# An antibody Fv against an Asgard IclR-type HTH protein

The target was an HTH iclR-type domain-containing protein from the Asgard group, and the sequence used may represent just one domain of it. The site combined nonpolar helix surfaces, a hydrophobic loop near the C-terminus, and a more polar stretch rich in glutamate.

Target sequence: MDEKKEKNNDELSDMLPTEVMERINLGVVGVSLSMYEEGMTLDELAEVTGIKHDSVKKCLNYLINNRMVKQISVKNTYKVVNFKKMLTLLIELGLIFPISEFKKQPKD

Starting Fv sequence: VH: QVQLQQWGAGLLKPSETLSLTCAVYGGSISGNIWSWIRQPPGKGLEWIGEILSSGKSNYNPSLKSRVTMSVDTSKNQFSLKVSSVTAADTAVYFCARWDRKKSAIDVWGKGTTVTVSS VL: QSVLTQPPSASGTPGQRVSISCSGSSSNYFFNFVWWYQQLPGTAPKLLIFFNKKRPSGVPDRFSGSKSGTSASLAISGLRSEDEADYYCAAVDFSIFGRVFGTGTKVTVL

Predicted complex (target, then binder):
């Protein structure tokens, strides 16, 4: 068996459903937060994304732990504080496309 | 089936404030993103901005200093104001709904023609 | 300023295939997905394609979308007179975190 066990198939057939869903949720939450300078509450994020509160909270914890998002003191509001890191994550998740990617790796 | 009806004054003088209202039928204003888009005569579409039912908004940076949107949840309506209008603000103005499943604006009002006279 | 550039016009005779390109500014980051809207004369736009290539219910399969790298394309196969309209691409521009429509393409059926 060679190292390429995860080829040819539908992307879902080679990944656990929870792993695929966590990547999608993280990207959608990251994009939604980035669209609003004032930040968003947990309730607002759940409403606009259609993602369950517990799953949104997991995404927020990841983003906070990786210093892309901070909880601000008013009304359980979350705000992007490191735009460059957030863009890098969204590129890695395949949610955005940088113009220069053909000439260099996305993470120089 | 969501439908949008929009109204507002169609003829303005320079420096006045444009004010448009959009009513939502067949659905709740809560839980959706509500948008305004305009189209100058013979020109393309320009996104003005969007608003959540919470009142939080995201505006096109080129218009941000003059644009205010609001939501009236009790009337199931949302509104656009554009201050200090000039001839460049002459356009058809559309209200619209963002659909989260398609991540796209998918329901449009019929448009309101706004003309700014000299 | 955010710009999605489209050719100003495209034309074909009935039954031909017409393609419309859509490309973003080199200094901007765009969402990896593009939307397409059709605007018939005197009407509001209608969603034609979402997520690069998916069609809403009621949109004929002769409309197709694709995306490769920084460029997206809408193709109309089996061109018909009722396809004469303006077509706009749309995307999210991550340099401003705003929604952007393309410059628009007028399709004429000869």
């Amino acid at each position: 068996m060679d190292e390429k066990k995860e080829k040819n198939n539908d992307e879902l057939s080679d990944m656990l459903p929870t792993e695929v869903m966590e990547r999608i949720n993280l990207g959608v939450v990251g994009v939604s937060l980035s669209m609003y300078e004032e930040g968003m509450t947990l309730d607002e994020l759940a409403e606009v994304t259609g993602i369950k509160h517990d799953s949104v909270k997991k995404c927020l914890n990841y983003l906070i732990n990786n210093r892309m998002v901070k909880q601000i003191s008013v009304k359980n509001t979350y705000k992007v504080v490191n735009f460059k890191k957030m863009l890098t994550l969204l590129i890695e998740l395949g949610l955005i496309f940088p113009i220069s990617e053909f000439k260099k790796q996305p993470k120089d | 089936q969501v439908q949008l009806q929009q109204w507002g004054a169609g003829l303005l003088k320079p420096s006045e404030t444009l004010s448009l209202t959009c009513a939502v039928y067949g659905g709740s204003i809560s839980g959706n993103i509500w948008s305004w888009i305009r189209q100058p005569p013979g020109k393309g579409l320009e996104w003005i901005g969007e608003i959540l039912s919470s009142g939080k908004s995201n505006y096109n940076p080129s218009l941000k200093s003059r644009v205010t949107m609001s939501v009236d949840t009790s009337k199931n309506q949302f509104s656009l104001k554009v201050s200090s209008v000039t001839a460049a603000d002459t356009a058809v103005y559309f209200c619209a709904r963002w659909d989260r499943k398609k991540s796209a604006i998918d329901v449009w009002g019929k448009g309101t023609t706004v003309t700014v006279s000299s | 300023q955010s710009v999605l550039t489209q050719p100003p016009s495209a034309s074909g005779t009935p039954g031909q295939r017409v393609s419309i390109s859509c490309s973003g500014s080199s200094s901007n980051y765009f969402f990896n997905f593009v939307w397409w809207y059709q605007q018939l004369p005197g009407t509001a736009p209608k969603l034609l394609i979402f997520f690069n290539k998916k069609r809403p219910s009621g949109v004929p399969d002769r409309f197709s979308g694709s995306k490769s790298g920084t460029s997206a394309s809408l193709a109309i196969s089996g061109l018909r007179s009722e396809d004469e309209a303006d077509y706009y691409c749309a995307a999210v521009d991550f340099s401003i975190f705003g929604r952007v429509f393309g410059t628009g393409t007028k399709v004429t059926v000869l």

HC and LC mark the binder's heavy and light chains, and numbering runs sequentially along each chain, without an antibody numbering scheme. Every structure and every effect on binding described here came from computation, not from experiment. Each variant was compared with the parent sequence, meaning the best design up to that point.

## The CDR-L1 and CDR-H2 loops

When LC p.Phe31Arg was put into the binder, predicted affinity for the target fell. In CDR-L1, the phenylalanine had rested against target Val31, Leu95 and Ile96, whereas the arginine variant could not be placed reliably. Those aliphatic side chains offer nothing to compensate a buried charge, which probably explained the loss. The parent sequence kept phenylalanine.

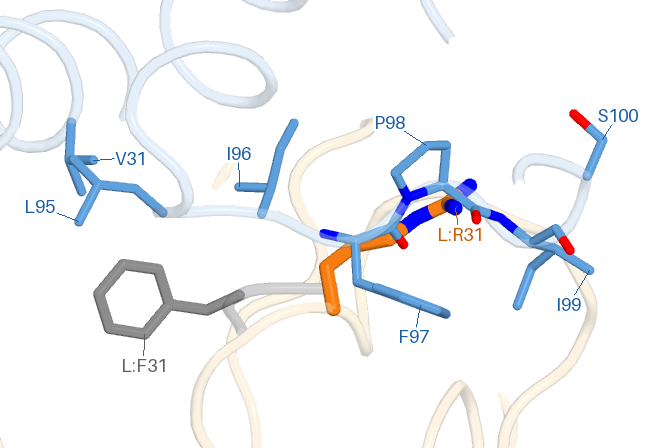
LC p.Phe31Arg is overlaid on the parent pose, with the old side chain in gray, the new one in orange, and target residues including Val31, Leu95 and Ile96 in blue. Dashes in these pictures mark polar contacts in a single prediction; only those that persist from model to model count as bonds in the text.

The HC p.Lys56Met variant was expected to bind the target far more weakly than the parent sequence. This CDR-H2 lysine had lain along target Glu44, formed a salt bridge with it, and donated a hydrogen bond to the backbone of target Gly39. Methionine has a similar reach but lacks the ammonium group needed for either bond. No trustworthy pose emerged, so the loss of those bonds remained an inference, and the change was dropped.

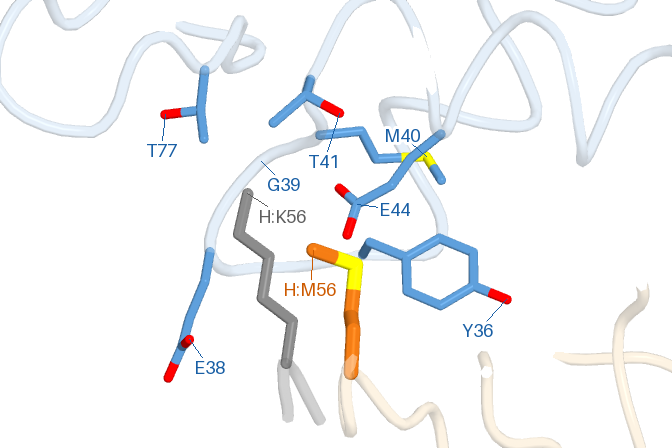
HC p.Lys56Met is shown near target Gly39, Thr41 and Glu44.

LC p.Ser26Thr appeared inconsequential for predicted binding. The CDR-L1 serine had only grazed target Ile99, and threonine brushed target Ser100 instead. Framework residue LC Thr70 also lost its contact with target Ile99, at no evident net cost. Both observations suggested a forgiving edge of the interface. Serine was retained.

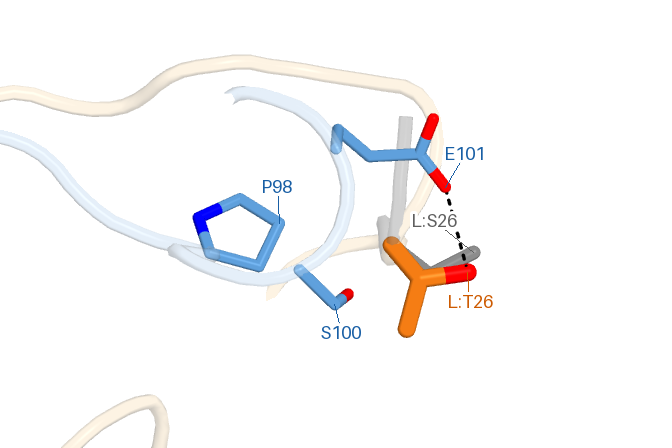
LC p.Ser26Thr is shown near target Pro98, Ser100 and Glu101, with the parent binder laid onto the variant's pose.

For HC p.Ser57Trp, computed binding stayed put. Serine and tryptophan alike made only glancing contact with target Tyr36. Although this CDR-H2 position adjoined HC Lys56, the large indole apparently found neither a pocket to fill nor an obstacle. The change was not carried forward.

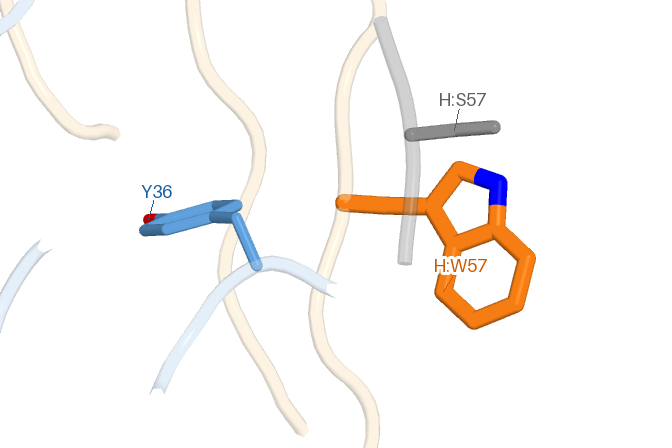
HC p.Ser57Trp is shown beside target Tyr36.

## The light-chain face and its rim

With LC p.Phe97Met in the binder, the predicted result was essentially no change in binding. In CDR-L3, methionine sat against target Ser34 and Phe83, just as phenylalanine had. A flexible nonpolar chain thus seemed able to cover this patch about as well as a ring, even beside an aromatic partner. The parent sequence stayed as it was.

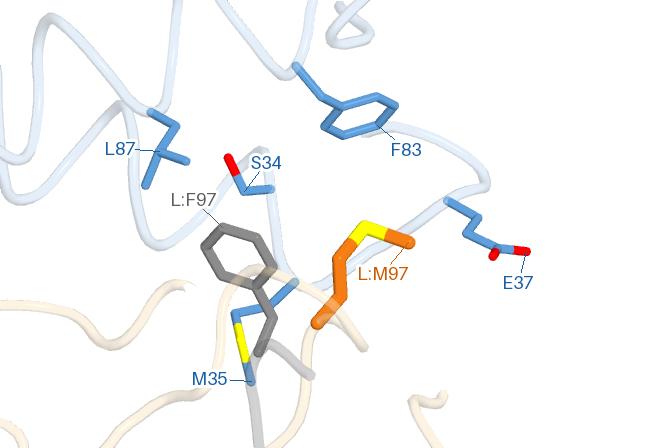
LC p.Phe97Met is shown with target Ser34, Met35 and Phe83.

When LC p.Ser26Tyr was introduced, modelled affinity held. Tyrosine, like the serine it replaced, merely skimmed target Ile99. Together with the threonine variant, this suggested that the position had room for larger side chains but little to offer them. Serine again stayed.

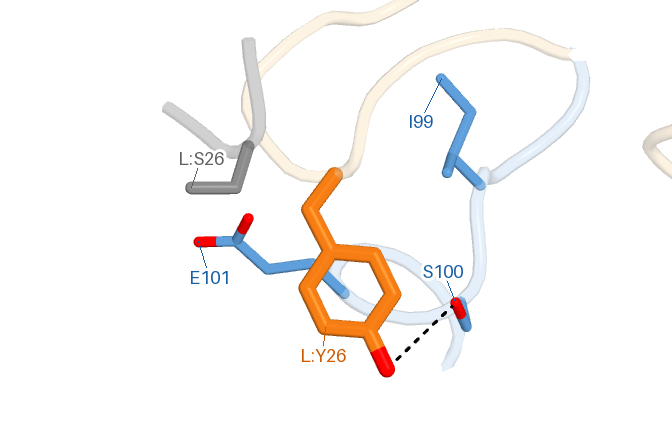
LC p.Ser26Tyr is shown alongside target Ile99, Ser100 and Glu101.

Compared with the parent sequence, the LC p.Tyr29Trp variant was expected to bind more weakly. The CDR-L1 tyrosine had nestled against target Ile91 and Pro98, and the tryptophan variant gave no dependable arrangement of the complex. Aromatic character alone was evidently insufficient. The wider indole may have fitted poorly, or the tyrosine hydroxyl may have been missed. The change was set aside.

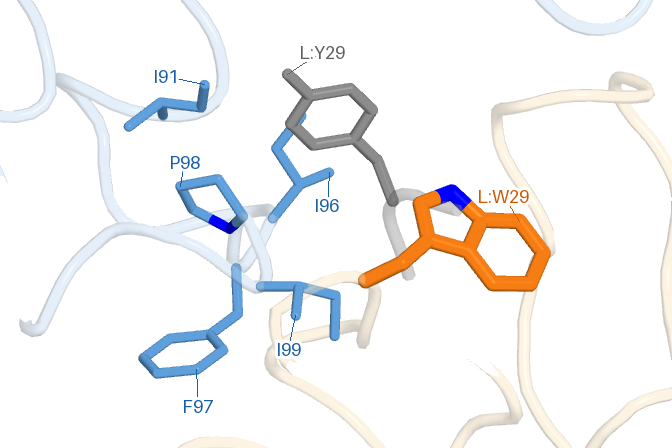
LC p.Tyr29Trp is overlaid on the parent pose near target Ile91, Ile96 and Pro98.

LC p.Phe94Arg appeared detrimental to predicted binding. This CDR-L3 phenylalanine had occupied a hydrophobic cluster formed by target Val31, Leu87, Leu90 and Ile96. The variant's placement was too uncertain to assign new contacts. Burying a guanidinium group there would strip it of water without supplying a counter-charge, a likely reason for the decline. Phenylalanine was kept.

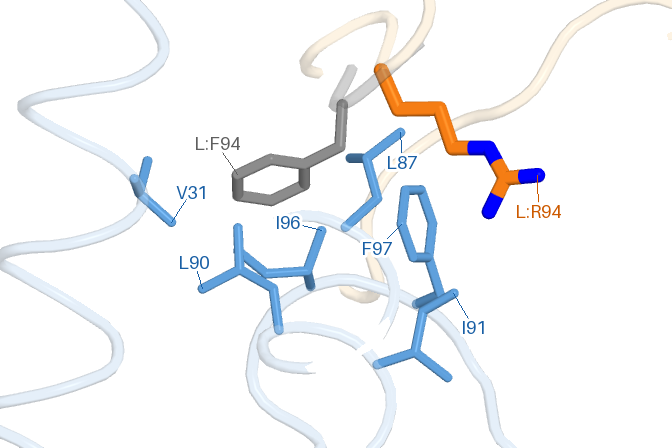
LC p.Phe94Arg is shown among target Val31, Leu87, Leu90 and Ile96.

## The heavy chain around target Tyr36 and Val48

Once the binder took on HC p.Glu50Val, the computed result was a large loss of binding. The CDR-H2 glutamate had both leaned on target Tyr36 and hydrogen-bonded to it. Valine is shorter and has no side-chain acceptor, so it probably could not reproduce that interaction, although the variant yielded no reliable structure to confirm this. Glutamate remained.

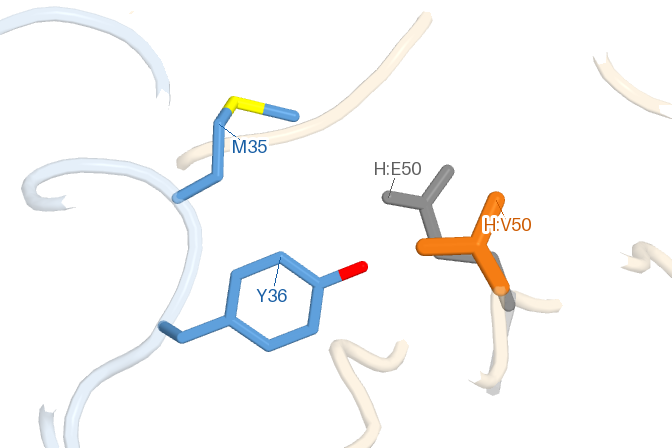
HC p.Glu50Val is overlaid on the parent pose beside target Met35 and Tyr36.

For HC p.Arg100Lys, predicted binding went up. The CDR-H3 arginine had hydrogen-bonded to the backbone of target Glu47 and rested on target Gly50. Lysine kept only the Gly50 contact, but nearby HC Trp98 gained a hydrogen bond to the backbone of target Val48. Removing the bulky guanidinium group may have let the loop settle more favorably, trading one backbone bond for another. This variant became the parent sequence.

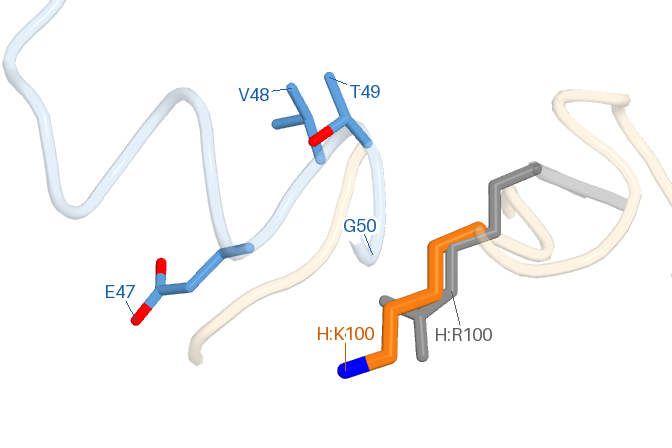
HC p.Arg100Lys is shown with target Glu47, Val48, Thr49 and Gly50.

When HC p.Ile33Leu was added, predicted affinity rose. Both isomers contacted target Val48 from CDR-H1, so the position's own contacts did not explain the gain. Elsewhere, HC Lys100 came to lie against target Glu47, and LC Phe31 reached target Val28. Moving the side-chain branch away from the backbone may have allowed slightly closer seating of the Fv. The change was carried forward alongside HC Lys100.

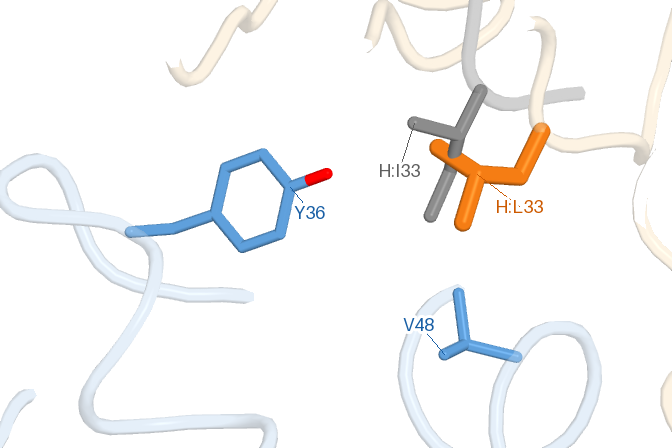
HC p.Ile33Leu is shown near target Tyr36 and Val48.

## CDR-L1 and CDR-L3 against the target helices

The LC p.Tyr29Ile variant was expected to bind far more weakly than the updated parent sequence. In that parent, the tyrosine lay against target Leu87, Ile91 and Ile96, whereas isoleucine found no consistent partner. The binder also moved on the target: HC Leu33 lost target Val48, and LC Phe31 lost target Val28 and Leu95. Effects on both chains suggested that the tyrosine helped set the orientation of the whole Fv, and it was retained.

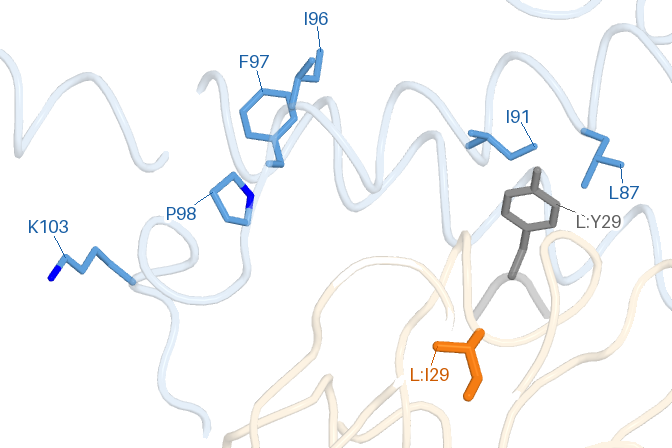
LC p.Tyr29Ile is shown with target Leu87, Ile91 and Ile96.

With LC p.Val92Met in the binder, the modelled result was a large loss of binding. The CDR-L3 valine had made only light contact with target Val31 and Met35. Methionine engaged target Met35 more fully, but the binding geometry changed. Packing was lost between HC Glu50 and target Tyr36, HC Lys100 and target Glu47, and LC Phe31 and target Val28. The longer side chain may have acted as a wedge, gaining a local contact at the expense of others. Valine stayed.

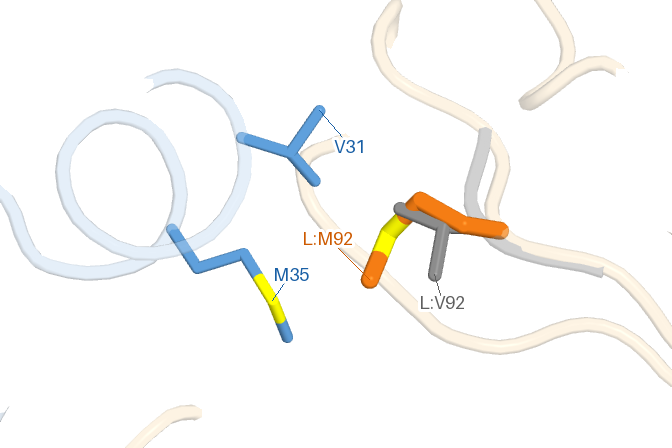
LC p.Val92Met is shown beside target Val31 and Met35.

For LC p.Tyr29Phe, computed binding went down sharply. Phenylalanine preserved the contacts with target Leu87, Ile91 and Ile96 and added target Pro98, yet the Fv adopted a different position. These contacts did not account for the loss. Since tryptophan, isoleucine and phenylalanine all fared worse, the complete phenol group seemed to matter, although no target partner for its hydroxyl was identified. The change was rejected.

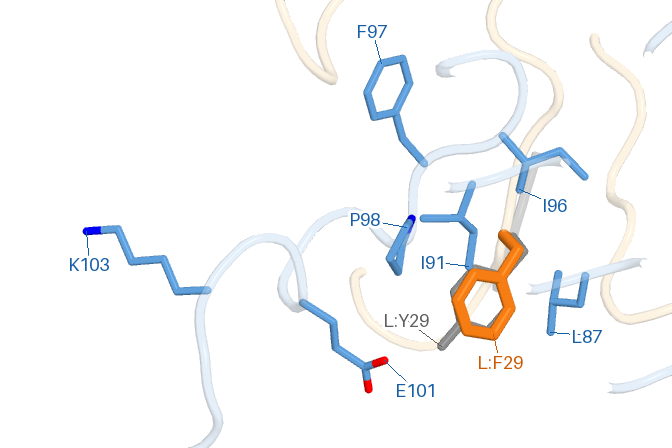
LC p.Tyr29Phe is shown among target Leu87, Ile91, Ile96 and Pro98.

LC p.Phe31Ile appeared beneficial to predicted binding. By this stage, the phenylalanine contacted target Gly27, Val28, Val31 and Leu95, while isoleucine settled against target Val31 and Ile96. LC Phe94 also exchanged its contact with target Val31 for one with target Met86. Read with the arginine variant, this suggested that the position favored a nonpolar side chain, and that a compact one fitted the cluster better than a ring touching more residues. The change entered the parent sequence.

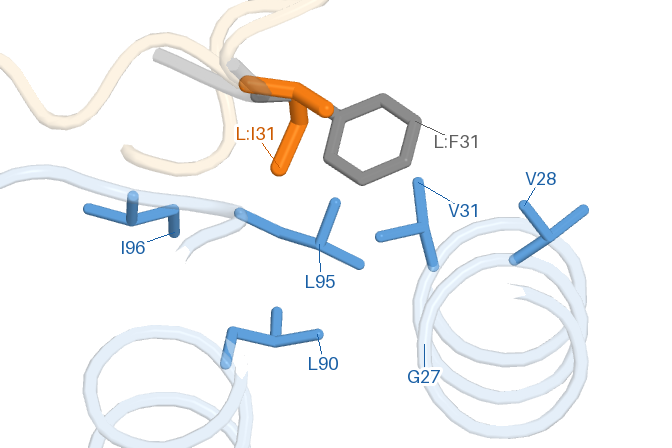
LC p.Phe31Ile is shown with target Val28, Val31, Leu95 and Ile96.

## CDR-H3 beside target Gly50

When HC p.Lys100Ala was put into the binder, predicted affinity held. Lysine had rested against target Glu47 and Gly50, whereas alanine only brushed the stretch from Glu47 to Gly50. Neither lysine's charge nor its length therefore seemed essential, which supported the idea that the earlier gain came from removing arginine. Lysine was kept.

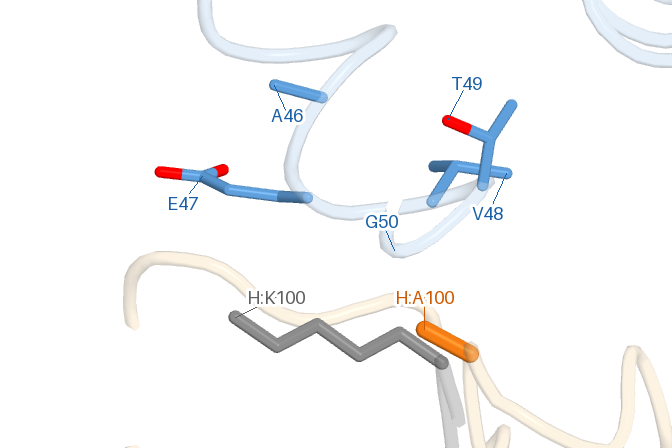
HC p.Lys100Ala is shown along the target segment from Ala46 to Gly50.

## The interface as a whole

The best design carried HC p.Ile33Leu/HC p.Arg100Lys/LC p.Phe31Ile. Its predicted binding was far better than that of the starting Fv, and its interface was modelled with confidence.

Final Fv sequence: VH: QVQLQQWGAGLLKPSETLSLTCAVYGGSISGNLWSWIRQPPGKGLEWIGEILSSGKSNYNPSLKSRVTMSVDTSKNQFSLKVSSVTAADTAVYFCARWDKKKSAIDVWGKGTTVTVSS VL: QSVLTQPPSASGTPGQRVSISCSGSSSNYFINFVWWYQQLPGTAPKLLIFFNKKRPSGVPDRFSGSKSGTSASLAISGLRSEDEADYYCAAVDFSIFGRVFGTGTKVTVL

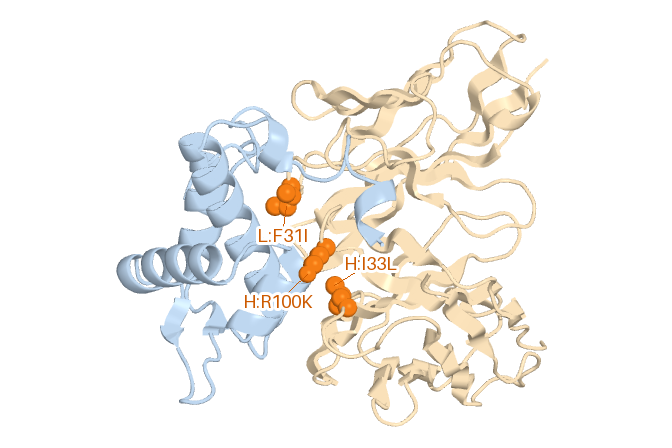
The final complex is shown with the target in pale blue, the binder in pale orange, and the side chains that differ from the start as orange spheres.

On the polar side of the site, the predictions favored specific partners from CDR-H2: HC Glu50 for target Tyr36, and HC Lys56 for target Glu44 and the Gly39 backbone. Nearby, leucine was preferred to isoleucine at HC 33, and lysine or alanine suited HC 100. HC Ser54, HC Asn58, HC Lys64 and LC Asn32 also made polar contacts in the final model, but their importance was not tested.

On the hydrophobic side, the predictions favored tyrosine at LC 29, a compact aliphatic residue such as isoleucine at LC 31, phenylalanine at LC 94 and the small valine at LC 92. LC 97 accepted either phenylalanine or methionine, while extra bulk at LC 26 or HC 57 brought no benefit.

The predictions argued against placing arginine in the hydrophobic cluster or at HC 100, making HC Glu50 or HC Lys56 nonpolar, lengthening the side chain at LC 92, and replacing LC Tyr29, even with another aromatic residue.